# Fitting a helical minibinder to the loops of plastocyanin

A surface of leucines and prolines, mixed with a few charged residues, poses a chemical problem: a binder must cover the nonpolar atoms closely while leaving polar groups either a partner or access to water. Plastocyanin from Anabaena variabilis presents such a site, built mostly from loops, and the binder here is a helical protein of 88 residues. All structures and effects on binding described below are inferred by computation, not observed in experiments.

Target sequence: ETYTVKLGSDKGLLVFEPAKLTIKPGDTVEFLNNKVPPHNVVFDAALNPAKSADLAKSLSHKQLLMSPGQSTSTTFPADAPAGEYTFYCEPHRGAGMVGKITVAG

Starting binder: SSSDSDDDDMRKYIDMVLTGLDNLDNIDSDDLLQMLGSFAIAAGVVDVDEVEKILEKDPEERRKKMKKLLKKNKGKIKKEAKKLKKRY

Folding the sequences together gives this model.
């Protein structure tokens, strides 16, 4: 299944929209550049169920999306550990632009 | 610093912020002004509420007020941008 997370809300707030979602292993999350660019998606190296920097790096997209309408996506592996994954926007982390994806067990 | 080869994007972004702040009067791009405003929020220099009120205005007034807010805080924003650049 494919879910969509907006980077910047429709009102121009520095948030992921939605900021929290639950998926199954193998699902895809599309990150859609919406408002107030630039944005990227960086998964926290420690805040995943495996505490694995390599897993976080594999899920992340550090390239900045500069234009509204650009997108990137992450497919969680079929063997992705169940639990909570924290991600953030590197340019806007200081504004609290942080989200959470829970992979169902 | 990250081991990802995409750190160049963050350096370019920060340089765009610094260049934009030095050329505020000449910016006609709504997108560029909003980018500078969002950086100022993330740097803790301006309140999100101030920027939200500006974003509710018509485009011409929005550009004027955003430039005024950024000019008022230019030194602080530049200081934070230079500090962030050292991380990349």
């Amino acid at each position: 299944e494919t879910y969509t997370v907006k980077l910047g809300s429709d009102k121009g707030l520095l948030v992921f929209e939605p900021a929290k979602l639950t998926i199954k292993p193998g699902d895809t999350v599309e990150f859609l550049n919406n408002k107030v660019p630039p944005h990227n998606v960086v998964f926290d190296a420690a805040l995943n169920p495996a505490k694995s920097a390599d897993l976080a790096k594999s899920l992340s997209h550090k390239q900045l999306l500069m234009s509204p309408g650009q997108s990137t996506s992450t497919t969680f592996p079929a063997d992705a550990p169940a639990g909570e994954y924290t991600f953030y926007c590197e340019p806007h982390r200081g504004a609290g632009m942080v989200g959470k994806i829970t992979v169902a067990g | 610093s990250s081991s990802d080869s995409d750190d160049d994007d963050m350096r370019k972004y920060i340089d765009m912020v610094l260049t934009g702040l030095d050329n505020l009067d000449n910016i006609d791009s709504d997108d560029l002004l909003q980018m500078l405003g969002s950086f100022a929020i993330a740097a803790g220099v301006v309140d999100v509420d101030e920027v939200e009120k500006i974003l509710e205005k018509d485009p011409e007034e929005r550009r004027k007020k955003m430039k005024k807010l950024l000019k008022k805080n230019k030194g602080k924003i530049k200081k934070e941008a230079k500090k962030l650049k050292k991380r990349y």

Each variant is made from the parent, the best design so far, and compared with it.

## Helices 1 and 2 and the C-terminal tyrosine

In the starting model, binder helix 1 lies against target K62, L64, M66 and P91, while helix 2 covers target L14, P38 and H92. Helix 3 touches target L13, and the binder's terminal Y88 reaches target E90.

The first variant combines D6L, M10N and I41Y and is predicted to be strongly deleterious. In the parent, D6 rests against target K62, M10 against target L64, E90 and P91, and I41 against target L14. A short, polar asparagine may replace methionine's packing poorly, but the variant has no reliable pose in which to check this.

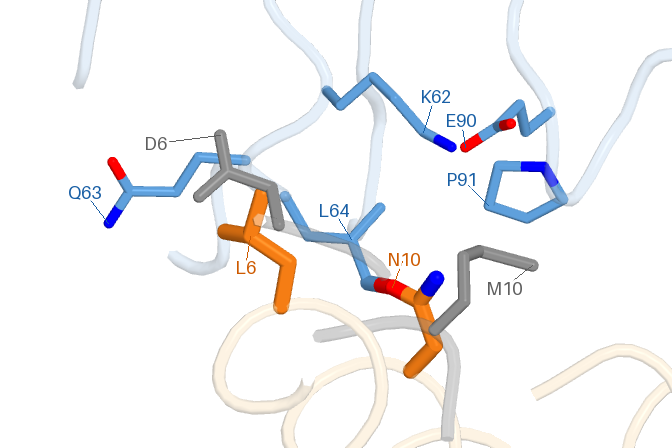
D6L and M10N near target K62, L64, E90 and P91, with old side chains gray, new ones orange and target residues blue. Dashes in these pictures mark polar contacts in a single prediction; the text counts only contacts that most of the models share.

With D6Y, Y13R and A42W, the modelled interaction gets much weaker. The parent's Y13 sits among target P38, L64 and P91, and its small A42 meets target H92. The new contacts are uncertain, though placing a charge in a nonpolar patch and crowding the histidine are both plausible costs.

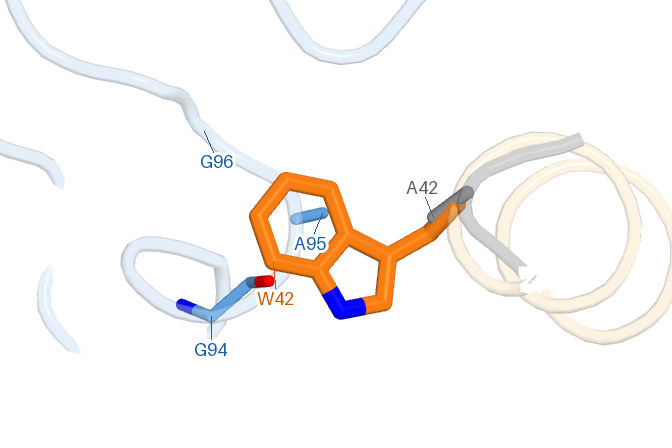
A42W with target G94, A95 and G96, the old binder overlaid on the new pose.

The set D7N, M10I, I41A and Y88W comes out far behind in the prediction, with no dependable placement. Binder D7 only grazes target K62, so the other edits are likelier causes. Isoleucine branches where M10 is flexible, alanine has less reach toward target L14, and tryptophan alters the residue that hydrogen-bonds to target E90.

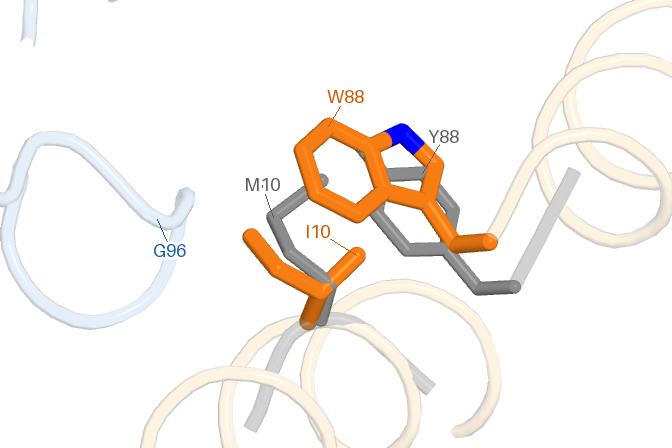
M10I and Y88W with target G96, the old binder overlaid on the new pose.

Together, S2D, Y13V and A42Y are predicted to be deleterious. Binder S2 has no lasting contact to lose. Valine probably cannot span the surface covered by the Y13 ring, and tyrosine adds bulk beside target H92, but the unsettled pose leaves both explanations open.

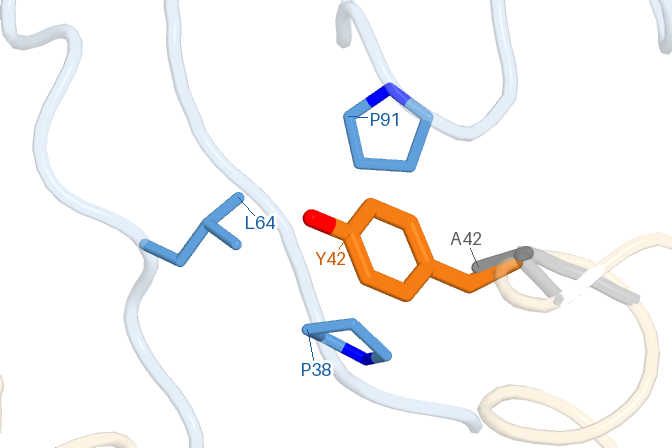
A42Y with target P38, L64 and P91, the old binder superposed on the new pose.

Pairing Q34M with S38G makes the modelled interaction weaker. On helix 2, Q34 brushes target V36, while S38 contacts target L14 and hydrogen-bonds to target H92. Glycine gives up that side chain, yet without a trustworthy pose neither edit can be assigned the loss.

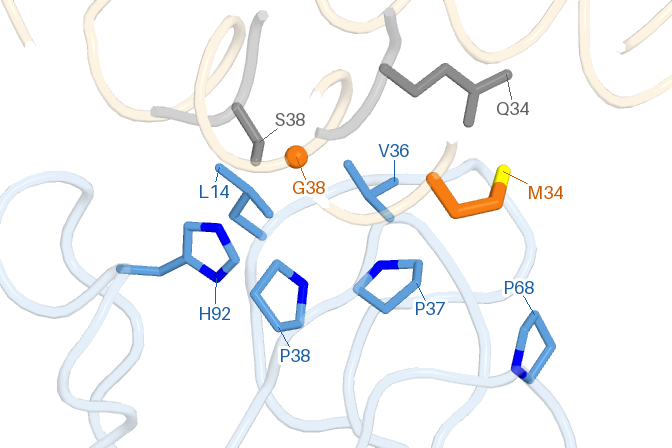
S38G and Q34M with target L14, V36, P37 and H92.

The variant with V51I and Y88F also falls behind in the prediction. Binder V51, on helix 3, makes no regular contact. Phenylalanine lacks the hydroxyl of Y88, so losing the bond to target E90 is a reasonable guess, although the new arrangement is unresolved.

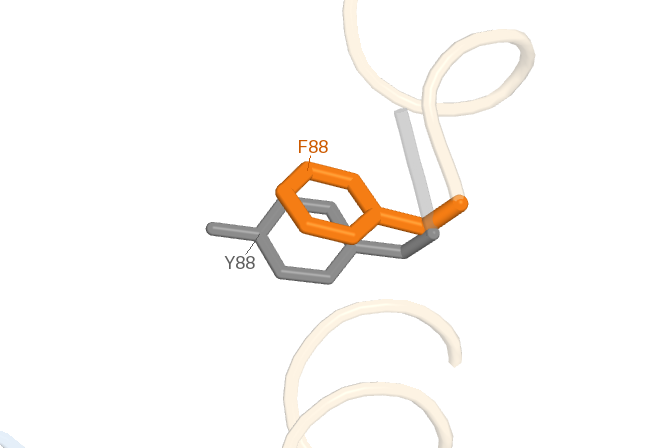
Y88F, with the old binder overlaid on the new pose and no target residue close enough to draw.

Combining S2D, M10I, L69Y and Y88W is predicted to be deleterious. Binder S2 and L69 do not regularly touch the target, whereas M10 and Y88 both meet target E90. The pose is uncertain, and the cost could lie at those contacts or within the binder, around position 69 of helix 4.

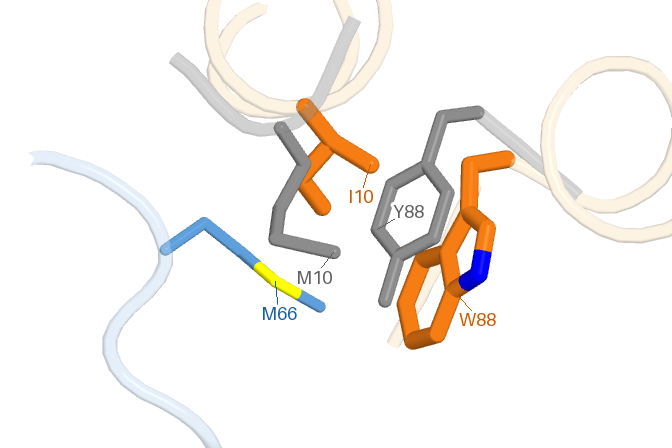
M10I and Y88W with target M66, the old binder superposed on the new pose.

After D4M, Q34M and A42Q, the modelled interaction is much weaker. Of the original residues, only A42 packs appreciably against the target, at H92. Glutamine may be too long for that space, though no clear pose confirms it.

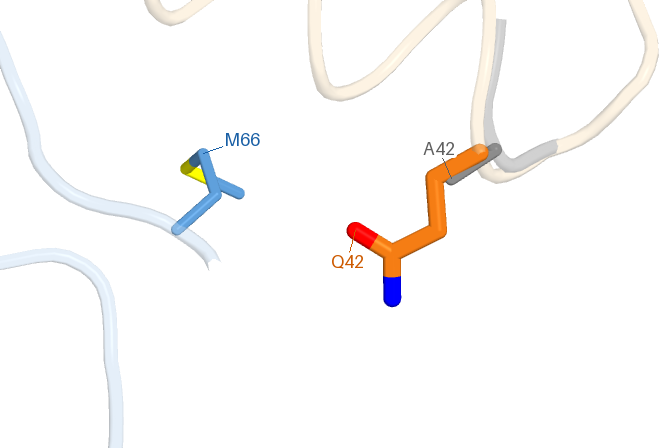
A42Q with target M66, the old binder overlaid on the new pose.

D9L with Y88K comes out far behind in the prediction. In the parent, D9 hydrogen-bonds to the backbone of target L64, which a leucine side chain cannot do. Lysine could in principle pair with target E90 in place of Y88, but no reliable complex emerges to support that idea.

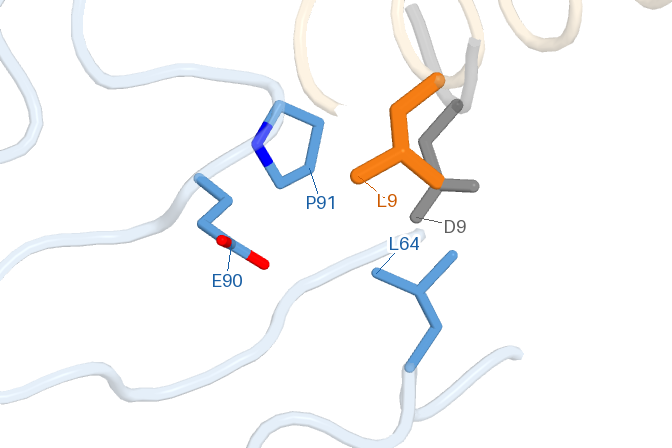
D9L with target L64, E90 and P91, the old binder superposed on the new pose.

The edits D7N, D8S, M10I and Q34K weaken the modelled interaction, and the new contacts cannot be placed. Only M10 is substantially engaged beforehand. Every variant containing M10I has lost ground, suggesting that target L64 and P91 suit an unbranched chain, although this edit never appears alone.

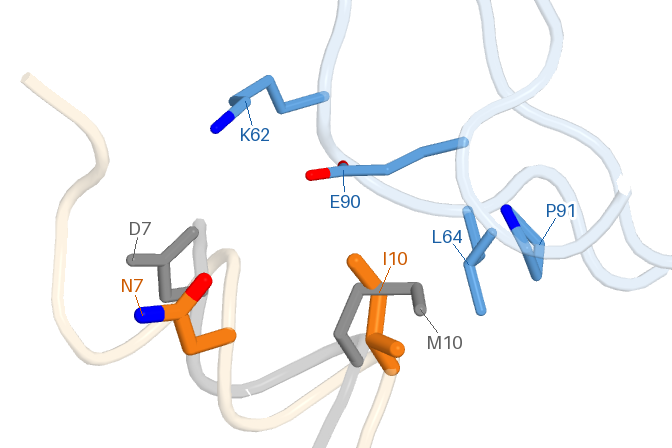
M10I and D7N with target K62, L64, E90 and P91.

## The face of helix 2

S38G, A42S and E56D together are predicted to be slightly beneficial, and this variant becomes the parent. Binder G38 loses serine's hydrogen bond and only skims target L14, V36 and H92. Binder S42 still rests on that histidine, and position 56 has no steady contact before or after. These contacts do not explain the small gain, but they show that the S38 bond is dispensable in this setting.

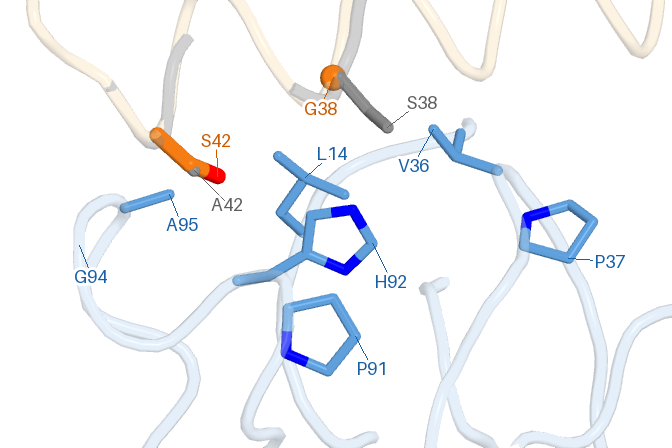
A42S and S38G with target L14, V36, P91 and H92.

With D31M and Q34M, the modelled interaction gets stronger, and both edits are carried forward. Position 31, previously unengaged, now packs against target P37 and P68, while M34 extends across target G12, L13 and V36. Flexible, nonpolar methionines plausibly suit these uneven loops better than aspartate and glutamine. Since Q34M also appeared in variants that lost ground, its value may depend on the accompanying edits.

Elsewhere, binder Y13 gains a hydrogen bond to target H92, and binder L55 reaches target K11 and L13. Binder M10 and Y88 stop packing against target E90, and binder M16 leaves target M66.

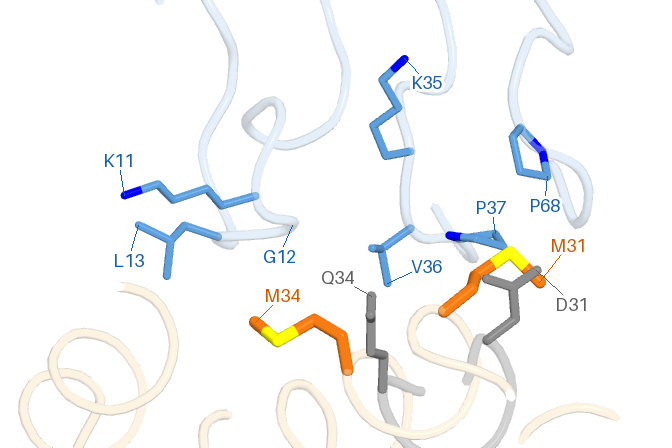
Q34M and D31M with target G12, L13, V36, P37 and P68.

The combination D9L, M34F and G38T is predicted to be strongly deleterious. Binder L9 touches target Q63 instead of bonding to the backbone of target L64, F34 retains only target V36, and T38 meets target L14. Packing against target E90 returns, but the Y13 hydrogen bond and the L55 contacts disappear. The lost backbone bond and the narrower coverage at position 34 may both contribute.

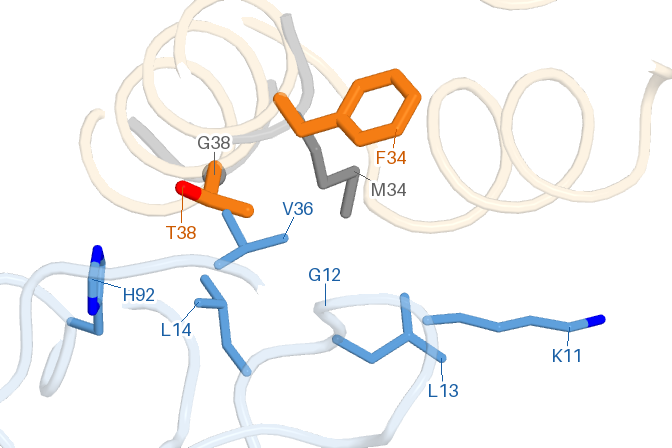
M34F and G38T with target G12, L13, L14, V36 and H92.

## Helix 3 and the rim of the interface

D4G, L36I, V48K and R87K are predicted to be neutral as a group, so the parent stays. Where binder V48 grazed target L13, K48 hydrogen-bonds to the backbone of target A95, and binder I41 also gains contact with that alanine. The other edited positions remain unengaged. An added hydrogen bond evidently does not guarantee a better prediction.

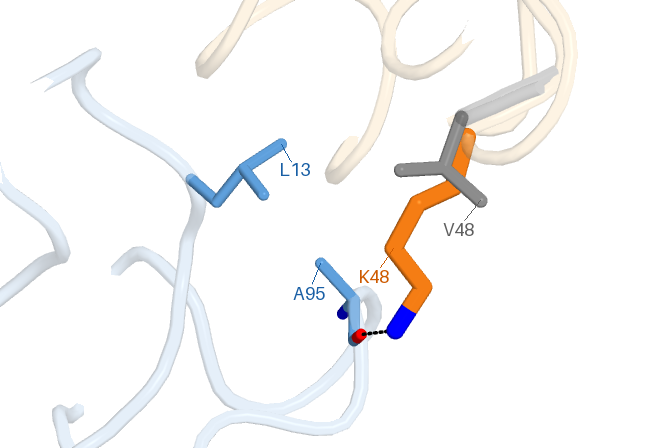
V48K with target L13 and A95.

The variant carrying D8A, D47P, D49K and R62K comes out about level in the prediction and is not kept. None of these binder positions has a regular target contact before or after. Binder K12 picks up target M66, perhaps offsetting the loss of the D9 hydrogen bond and of Y13 packing against target P91.

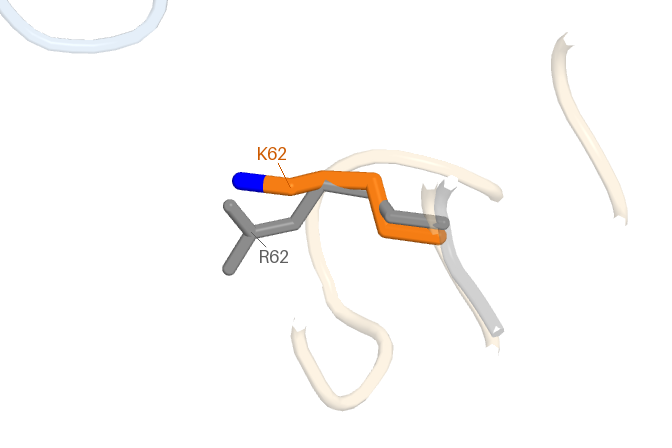
The binder's R62K edit, with no target residue close enough to draw.

I41V, V48K, R62K and K65E come out ahead in the prediction, and all pass into the parent. The shorter V41 contacts target A95 instead of L14, and K48 again bonds to the A95 backbone, as a lysine amine can with an exposed carbonyl. Binder positions 62 and 65, on helix 4, remain unengaged.

Binder M16 regains target M66, while Y13 loses its bond to target H92, M34 loses target G12, and L55 loses target K11. V48K and R62K each appeared in a neutral variant, so the gain may come from I41V, K65E or the combination.

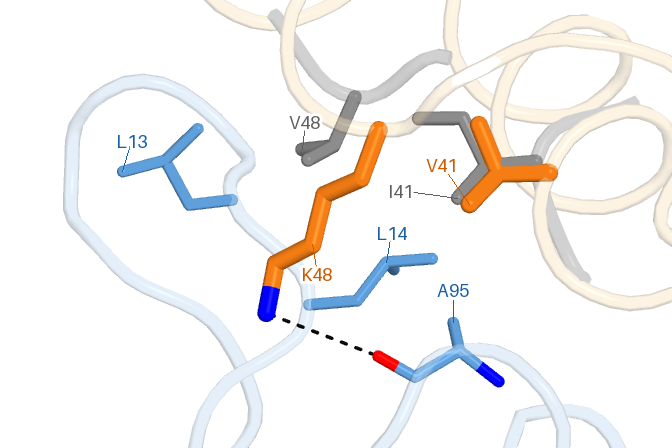
I41V and V48K with target L13, L14 and A95.

## Contacts with the target's leucines and prolines

M10F with M16L makes the modelled interaction much weaker. The parent's M10 lies against target L64 and P91, and its M16 against target M66. Both replacements are nonpolar, so shape or flexibility is probably at issue, although the variant cannot be placed reliably.

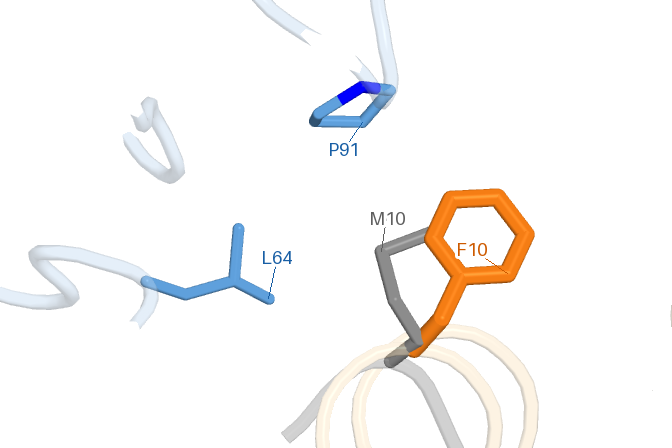
M10F with target L64 and P91.

The set M10V, S42W, E52W and L55W is predicted to be strongly deleterious. In this parent, S42 touches target H92 and hydrogen-bonds to the backbone of target P91, while E52 and L55 rest on target L13. The tryptophans may overcrowd these sites as valine shortens the reach of position 10, but no dependable pose separates the effects.

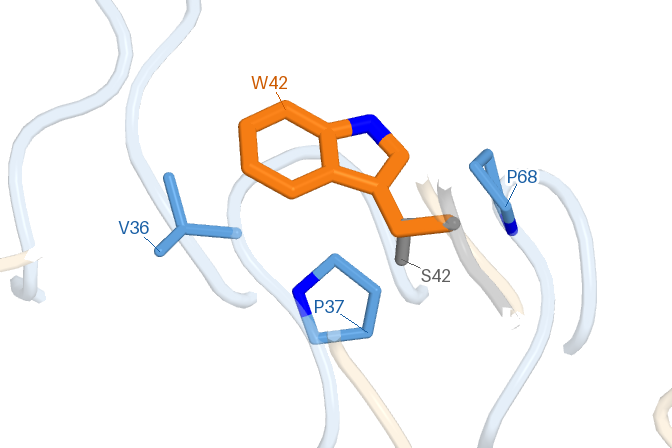
S42W with target V36, P37 and P68, the old binder overlaid on the new pose.

With M35L, E52L and L55Y, the design falls far behind in the prediction. The parent's M35 spans target P37 and P38, which branched leucine may fit less well, and the other edits reshape the contact with target L13. The new geometry is again uncertain.

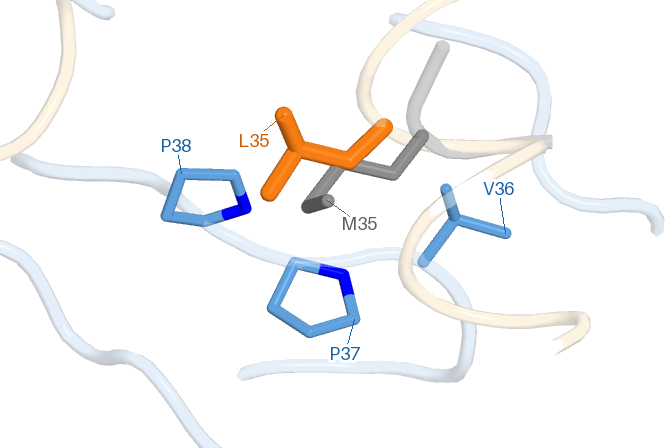
M35L with target V36, P37 and P38.

## What plastocyanin asks of a binder

The best design overall carries D31M, Q34M, S38G, I41V, A42S, V48K, E56D, R62K and K65E. It comes out far ahead of the start in the prediction, with moderate confidence in its modelled interface.

Final binder: SSSDSDDDDMRKYIDMVLTGLDNLDNIDSDMLLMMLGGFAVSAGVVDKDEVEKILDKDPEEKRKEMKKLLKKNKGKIKKEAKKLKKRY

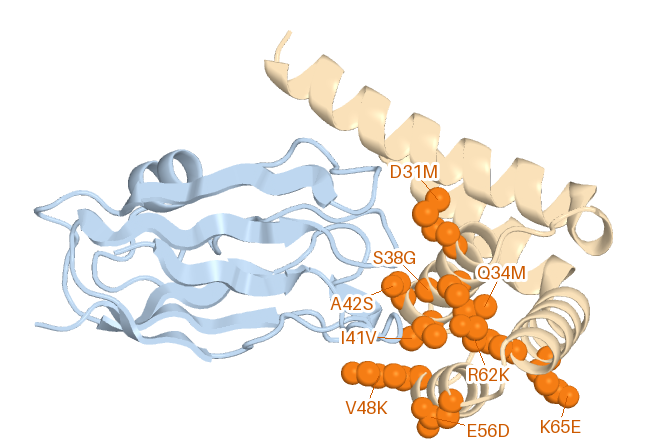
The whole final complex, with the target pale blue, the binder pale orange and side chains that differ from the start as orange spheres.

The predictions favor flexible nonpolar side chains over the target's loops. Binder M10 covers target L64 and P91, M16 meets target M66, and M31, M34 and M35 together cover target V36, P37, P38 and P68. The aromatic Y13 lies against target P38 and P91, while binder E52 and L55 pack against target L13. Near target H92 and A95, the favored binder residues are small: G38, V41 and S42.

Polar contacts complete the favored model. Binder D9, S42 and K48 hydrogen-bond to the target backbone at L64, P91 and A95, respectively, Y88 bonds to target E90, and D56 forms a salt bridge with target K11 in the final complex.

Because edits always came in groups, preferences at single positions remain inferences. With that caution, the predictions favor keeping D9, Y13 and Y88, avoiding large residues at position 42, and not exchanging the interface methionines for branched or aromatic side chains.